# Mutating a nanobody against nuclear transport factor 2

The surface this nanobody covers on nuclear transport factor 2 from Halieaceae combines a helix, a hydrophobic patch of strands, an acidic loop and a stretch near the C-terminus. All structures and binding effects here are computed estimates that no experiment has checked.

Target sequence: MDYAKAAAAVQQYMDGLTGEDVSVIVDLYADDAQIEDPIGSDIVSGREAITQFYGGVLANIKGAELSGPIRVAANEVAFPFQITIGAGDAPMYMDIIDVFKFNDEGKVVLMRAFWGPENTRS

Starting nanobody: EVQLQASGGGLVQAGGSLRLSCAASRSLDNVLYMGWYRQAPGKQRELVASITSNGSTYYPDSVKGRFAISRDNAENTVYLQMNSLKPEDTAVYYCNTELHRYEVFWGQGTQVTVSS

Here is the predicted structure of the unmutated complex.
Amino acid sequence: MDYAKAAAAVQQYMDGLTGEDVSVIVDLYADDAQIEDPIGSDIVSGREAITQFYGGVLANIKGAELSGPIRVAANEVAFPFQITIGAGDAPMYMDIIDVFKFNDEGKVVLMRAFWGPENTRS
Amino acid sequence: EVQLQASGGGLVQAGGSLRLSCAASRSLDNVLYMGWYRQAPGKQRELVASITSNGSTYYPDSVKGRFAISRDNAENTVYLQMNSLKPEDTAVYYCNTELHRYEVFWGQGTQVTVSS
């Protein structure tokens, strides 16, 4: 995977998380892609389920930003970022690492998200 | 929507015990996890115990061996048993749940004060 293409995909993901148009994120994914978010949860498979998944994500988060450099190896990119959850006086922050695995067409076929209760701050 | 109500706080002497309860307004069968956090004055809120839907637990070193989290799904309640309490355990204790990914609900805090 070309580093510049992986970085562009990650930037599109960050833009989508901070925007209101779920298609920005969903367009990154192959039709038969899978999401495991967080690791150990039920797998989200296919474009319809992924669209519903991100509809919920965008409804719940207030912001997202990279917290460090991306790492590219083989056909995968790992990237650390922080999301902001909730409104009002006490927003909550989550520190997350995502990994995208790309197919030969540059679409995400597998996304794995690494986070748990220890990664939550308020 | 989930409402959480934490209770069981109070004043206790060092070396004593308290049991906190967190009652949920709906079933906890489908949550990702339940957690107990504490916040001392001038400090960030910190995790002190968590339990997943399959019963796996986590504790930071500061409380490991002294605190125990458990849940009663029939009563939609999560407990924190706090033993061998120290003055540094003095804080407001909060419970939370992550019902769906990135959808977090907090309870109101309950004050725990440990006198020397």

Numbering runs sequentially along each chain, without an antibody scheme. Every mutation is in the nanobody, and each candidate is built from and compared with the current lead, initially the starting design.

## L32→Q and R101→L

Q: In CDR1, L32 rests on target W115. In CDR3, R101 hydrogen-bonds to target S41 and the D37 and D42 backbones, and touches P38 and F53. What do L32→Q and R101→L do?

A: The pair is predicted to be tolerated, without displacing the current lead. Q32 meets target P38, while L101 lies against target F53 and G56 and bonds through its backbone to N60. These helix contacts may offset the lost loop bonds.

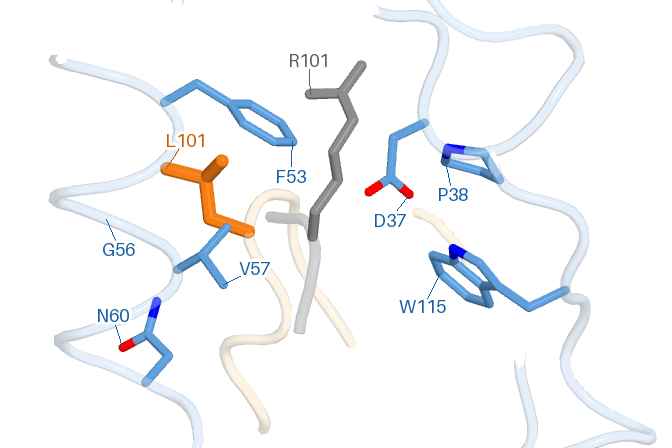
R101→L near target D37, F53 and N60, with the old side chain gray, the new one orange and target residues blue. These views use one predicted model apiece and draw its polar contacts as dashes; the discussion ignores those that don't recur across predictions.

## L32→F and Y102→R

Q: CDR3's Y102 hydrogen-bonds to target D37 and W115 amid V57, I61, I83, I85, M94 and I96. How does Y102→R fare with L32→F beside target W115?

A: It comes out behind in the prediction, with no reliable binding pose. Burying a charge in that hydrophobic pocket is probably costly, though F32 may contribute.

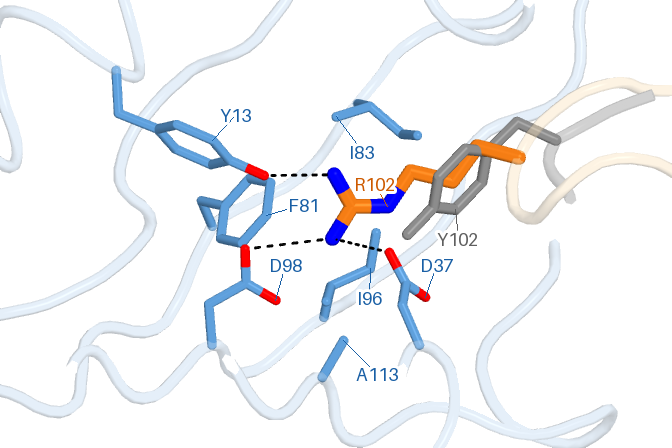
Y102→R near target D37, I83 and I96.

## Y33→V

Q: CDR1's Y33 lies against target P117. What happens with Y33→V?

A: The mutation is predicted to be damaging, and the complex is left uncertain. Short, branched valine may lack the reach to cover the proline.

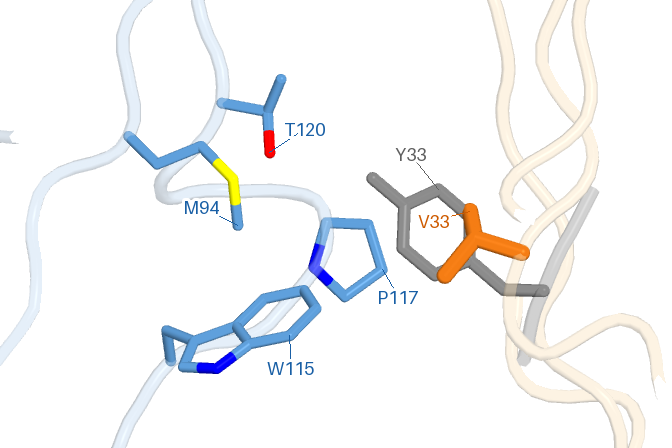
Y33→V near target W115 and P117.

## E103→H

Q: E103 in CDR3 leans on target N60. What does E103→H change?

A: The prediction puts it behind, without a dependable pose. A neutral ring may fit poorly here, but one modest contact does not explain the loss.

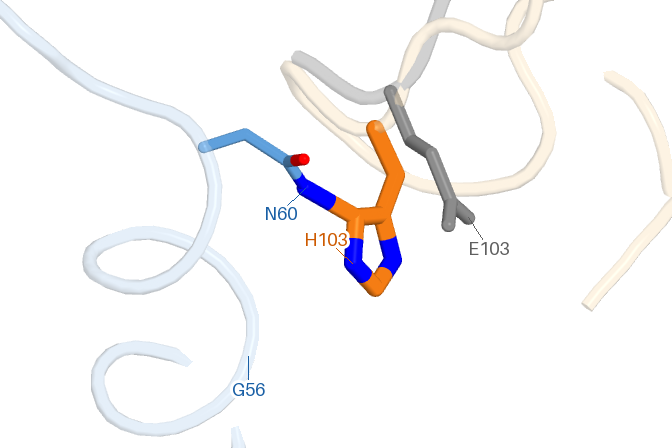
E103→H beside target G56 and N60.

## M34→A, E98→I and E103→G

Q: CDR1's M34 has no steady target contact, CDR3's E98 touches target W115, and E103 touches target N60. What follows from M34→A, E98→I and E103→G?

A: Together they are predicted to be damaging, and no pose is convincing. Glycine could loosen CDR3, but the three effects cannot be separated.

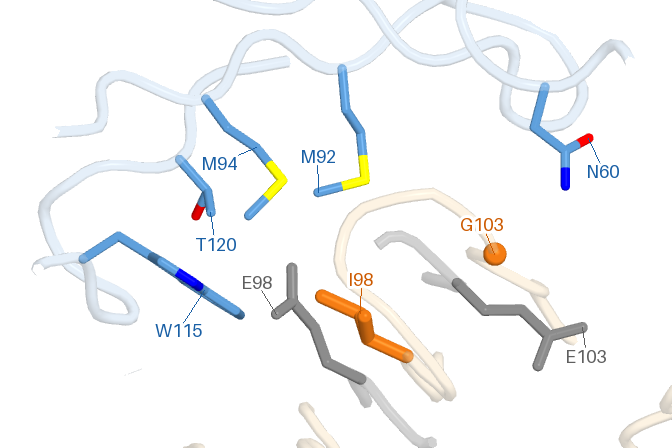
E98→I and E103→G near target N60, M94 and W115.

## Y33→I and Y102→A

Q: Y33 covers target P117, and Y102 fills the target's pocket. Where do Y33→I and Y102→A leave the design?

A: Behind, in a prediction that yields no trustworthy pose. Alanine would vacate the pocket, and isoleucine shares the branching of the valine tried at 33, so both may cost.

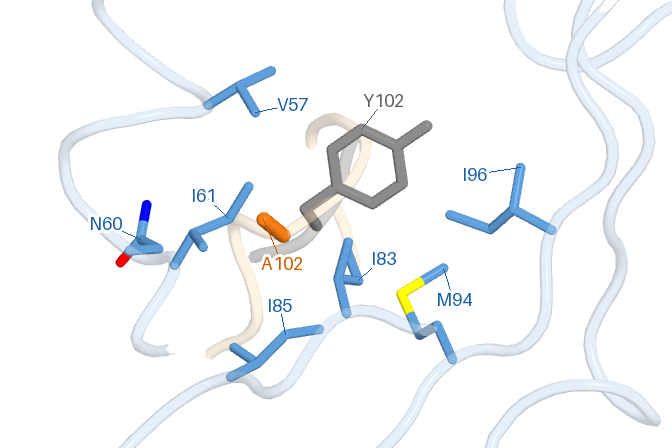
Y102→A among target V57, I61, I83 and I96.

## R101→A

Q: R101 bonds to target D37, S41 and D42. What is the effect of R101→A?

A: It comes out far ahead in the prediction and becomes the current lead. A101 sits against target F53, G56 and V57, with a backbone bond to N60, and binder L32 gains target P38. A methyl group probably lets CDR3 nestle against the helix. Leucine made similar contacts, alongside L32→Q, without the gain, suggesting that small size matters.

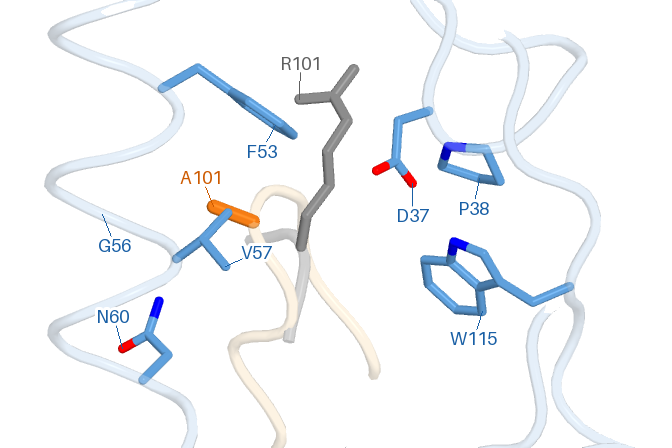
R101→A near target F53, G56, V57 and N60.

## S56→D, E98→D and H100→R

Q: CDR2's S56 makes no steady contact, E98 now touches target W115 and bonds to T120, and CDR3's H100 meets target F53. How do S56→D, E98→D and H100→R perform?

A: The set is predicted to be advantageous, and all three carry forward. D56 stays off the target, D98 keeps only the W115 contact, and R100 bonds to the target's D42 backbone. Arginine plausibly suits this acidic loop, though its share is not isolated.

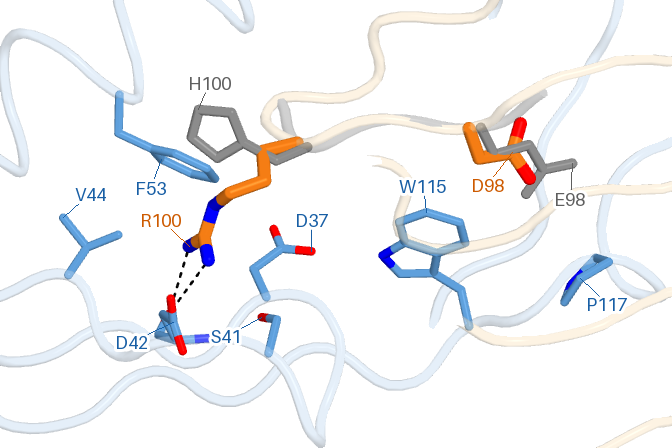
H100→R and E98→D near target D37, D42, F53 and W115.

## D98→P

Q: D98 rests on target W115 at the base of CDR3. What does D98→P do?

A: The prediction turns sharply damaging, with no credible pose. Proline removes a backbone NH and restricts the chain, which may misdirect the loop.

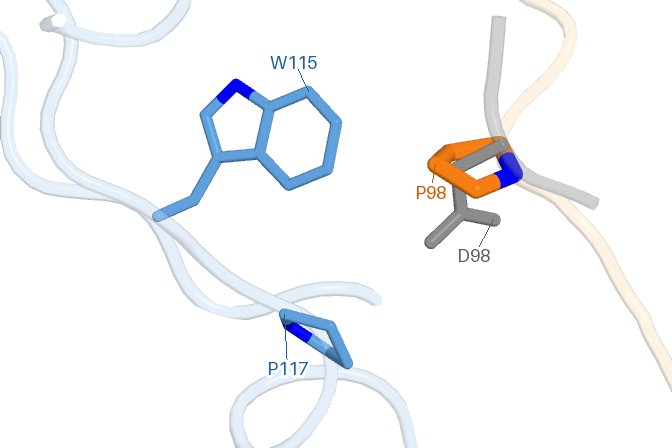
D98→P, overlaid on the current lead's pose, near target W115 and P117.

## R100→N and E103→H

Q: R100 bonds to the target's D42 backbone, and E103 touches target N60. What comes of R100→N with E103→H?

A: This candidate falls far behind in the prediction, its placement unresolved. E103→H was unfavorable alone, making it a likely contributor.

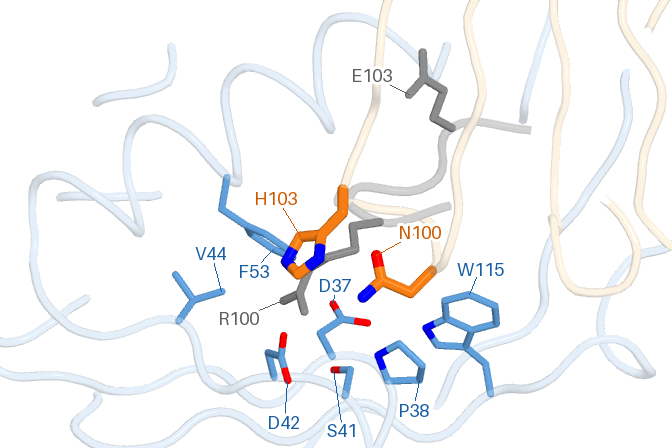
R100→N and E103→H, with target D37, D42 and F53 drawn.

## Y102→R and V104→Y

Q: Y102 occupies the pocket, while CDR3's V104 touches target I85. How do Y102→R and V104→Y compare?

A: They are predicted to be severely damaging, and no firm pose emerges. Arginine again brings charge to a greasy site, and Y104 may crowd its rim.

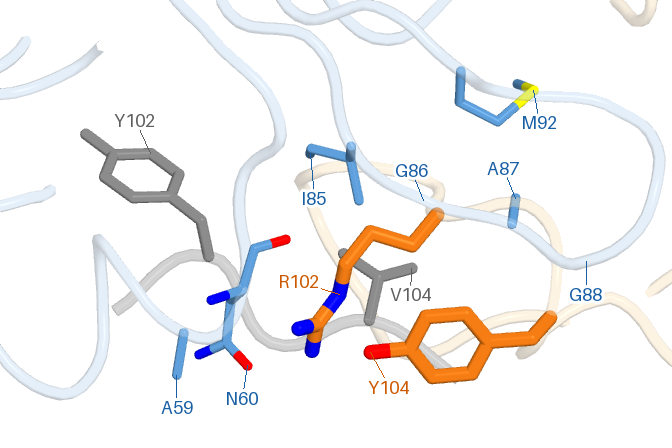
Y102→R and V104→Y, overlaid on the current lead's pose, near target N60, I85 and M92.

## S50→Y, Y102→L and E103→M

Q: CDR2's S50 touches target P117, Y102 bonds to target D37 and W115, and E103 meets target N60. What about S50→Y, Y102→L and E103→M?

A: The trio lands far behind in the prediction, without a settled pose. Leucine is hydrophobic but cannot make tyrosine's side-chain hydrogen bonds. Crowding at 50 or the lost charge at 103 could also matter.

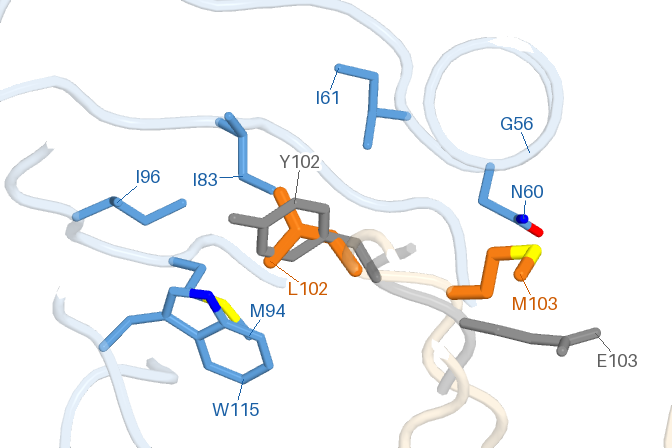
Y102→L and E103→M near target N60, I83 and W115.

## Y33→M, D98→M and R100→N

Q: Y33 now spans target W115, G116 and P117, D98 touches W115, and R100 bonds to target D42. What results from Y33→M, D98→M and R100→N?

A: They are predicted to be tolerated, and the current lead stays. M33 retains target W115 and P117, M98 adds M94, and N100 meets F53. Binder T52 and Y58 gain target P117, while framework Y37 and L47 lose it. Methionine's reach may substitute for tyrosine's, and R100 appears dispensable in this combination.

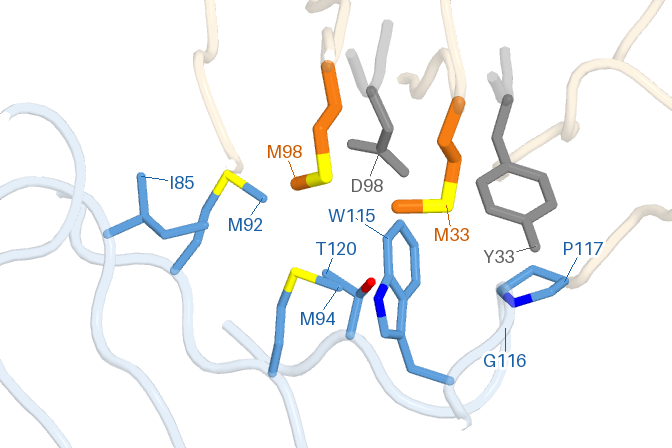
Y33→M and D98→M near target M94, W115 and P117.

## Y33→F and A101→L

Q: Y33 lies along target W115 to P117, and A101 sits against target F53, G56 and V57. What do Y33→F and A101→L bring?

A: Heavy damage is predicted, with no reliable pose. Leucine may undo alanine's close fit, although losing the hydroxyl at 33 cannot be discounted.

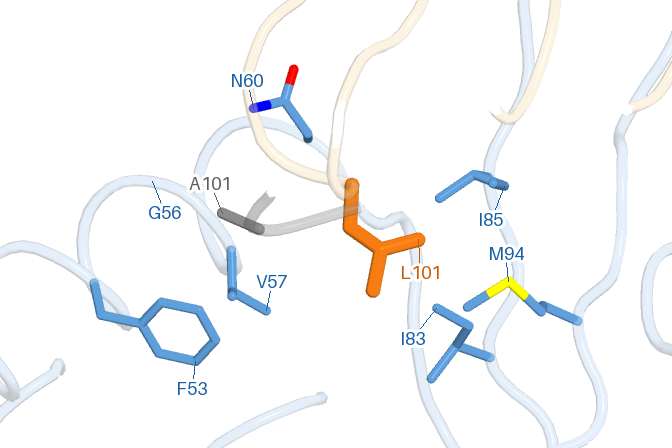
A101→L beside target F53, G56, V57 and N60.

## R100→E, A101→L and Y102→W

Q: R100, A101 and Y102 engage the target's acidic loop, helix and pocket, respectively. What happens with R100→E, A101→L and Y102→W?

A: The prediction places this candidate far behind and leaves its pose in doubt. Glutamate may be repelled by the loop, and the two larger side chains may overfill their sites.

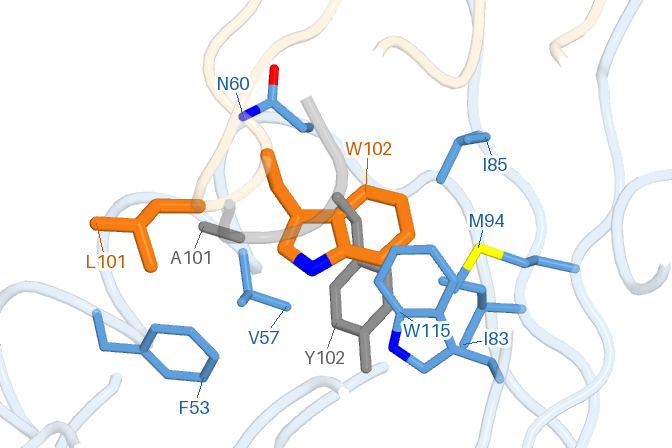
Y102→W and A101→L near target F53, I83 and W115.

## D29→S, D98→L and A101→G

Q: CDR1's D29 has no steady contact, D98 touches target W115, and A101 meets the target's helix. How do D29→S, D98→L and A101→G fare?

A: They come out behind in the prediction. S29 stays clear and L98 adds target M94. G101 keeps the backbone bond to target N60 but loses the helix packing, and binder Y102 loses target I61. The missing methyl is a plausible, unisolated cause.

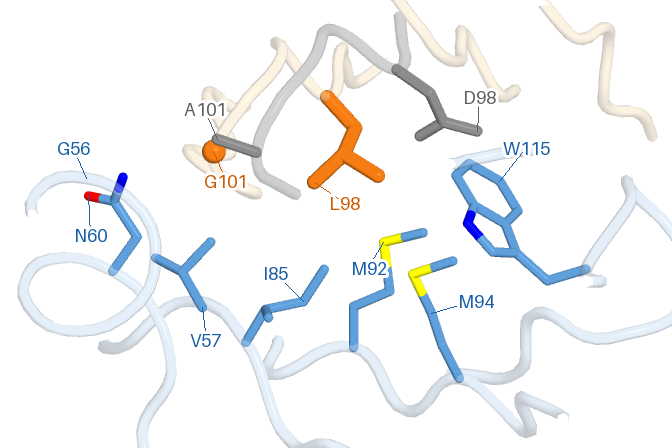
A101→G and D98→L near target V57, N60, M94 and W115.

## Y58→F and D98→A

Q: CDR2's Y58 rests on target E118, and D98 on target W115. What is the result of Y58→F with D98→A?

A: The pair is predicted to be strongly damaging. F58 still touches target E118, but A98 has no steady contact, and binder R100 loses its bond to target D42. Alanine may be too short to support CDR3 against W115, and Y58's hydroxyl may also count.

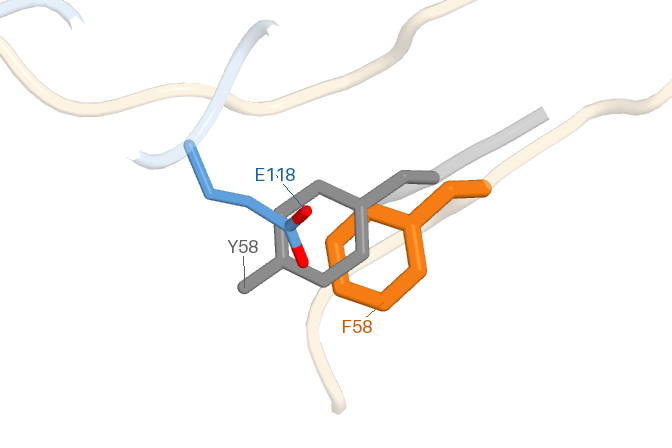
Y58→F beside target E118.

## M34→D and T52→S

Q: Neither M34 nor CDR2's T52 steadily touches the target. What do M34→D and T52→S do?

A: They come out ahead in the prediction and carry forward. Neither new residue makes steady contact, while binder Y33 loses target G116 and binder R45 loses a backbone bond to target S122. The contacts do not explain the gain.

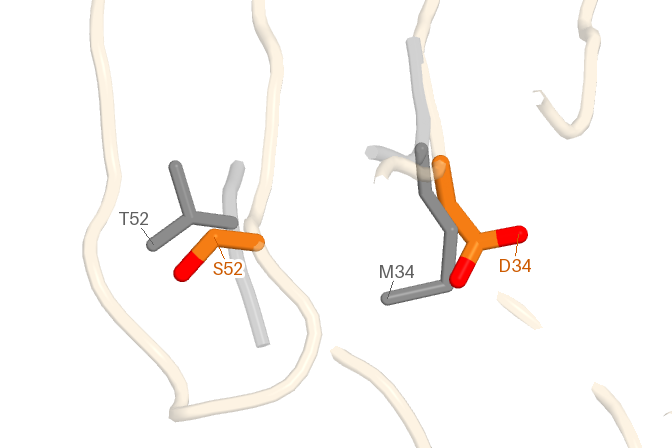
M34→D and T52→S, with no target residue close enough to draw.

## The resulting design

That candidate is the best overall, combining M34→D, T52→S, S56→D, E98→D, H100→R and R101→A. It comes out far ahead of the start in the prediction, with a confidently modeled interface.

Final nanobody: EVQLQASGGGLVQAGGSLRLSCAASRSLDNVLYDGWYRQAPGKQRELVASISSNGDTYYPDSVKGRFAISRDNAENTVYLQMNSLKPEDTAVYYCNTDLRAYEVFWGQGTQVTVSS

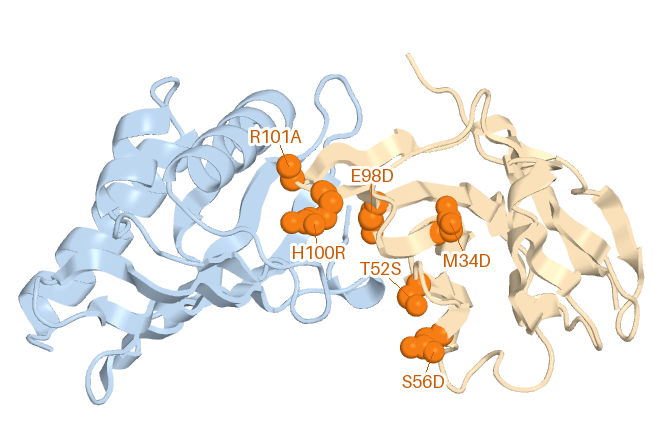
The final complex, with the target pale blue, the nanobody pale orange and side chains that differ from the start as orange spheres.

## What this target wants

The predictions favor a CDR3 centered on binder A101 and Y102. Alanine fits against target F53, G56 and V57, and is the only mutation with an isolated gain. Tyrosine fills the hydrophobic pocket while bonding to target D37 and W115. Every candidate replacing it falls behind, though each carries other mutations too.

Around that pair, the models favor keeping binder E103 by target N60 and V104 by target I85. Arginine at 100 suits the acidic loop, although asparagine can be accommodated. Position 98 appears to need a side chain that reaches target W115, such as aspartate or methionine. Position 33 likewise seems to need reach, from tyrosine or methionine, while binder Y37, L47, S50 and Y58 complete the cover of target P117 and E118.

The clearest predicted liabilities are valine at 33, proline at 98, arginine at 101 and histidine at 103. Evidence from combined mutations also argues against glycine or leucine at 101, alanine at 98, and charge in the pocket.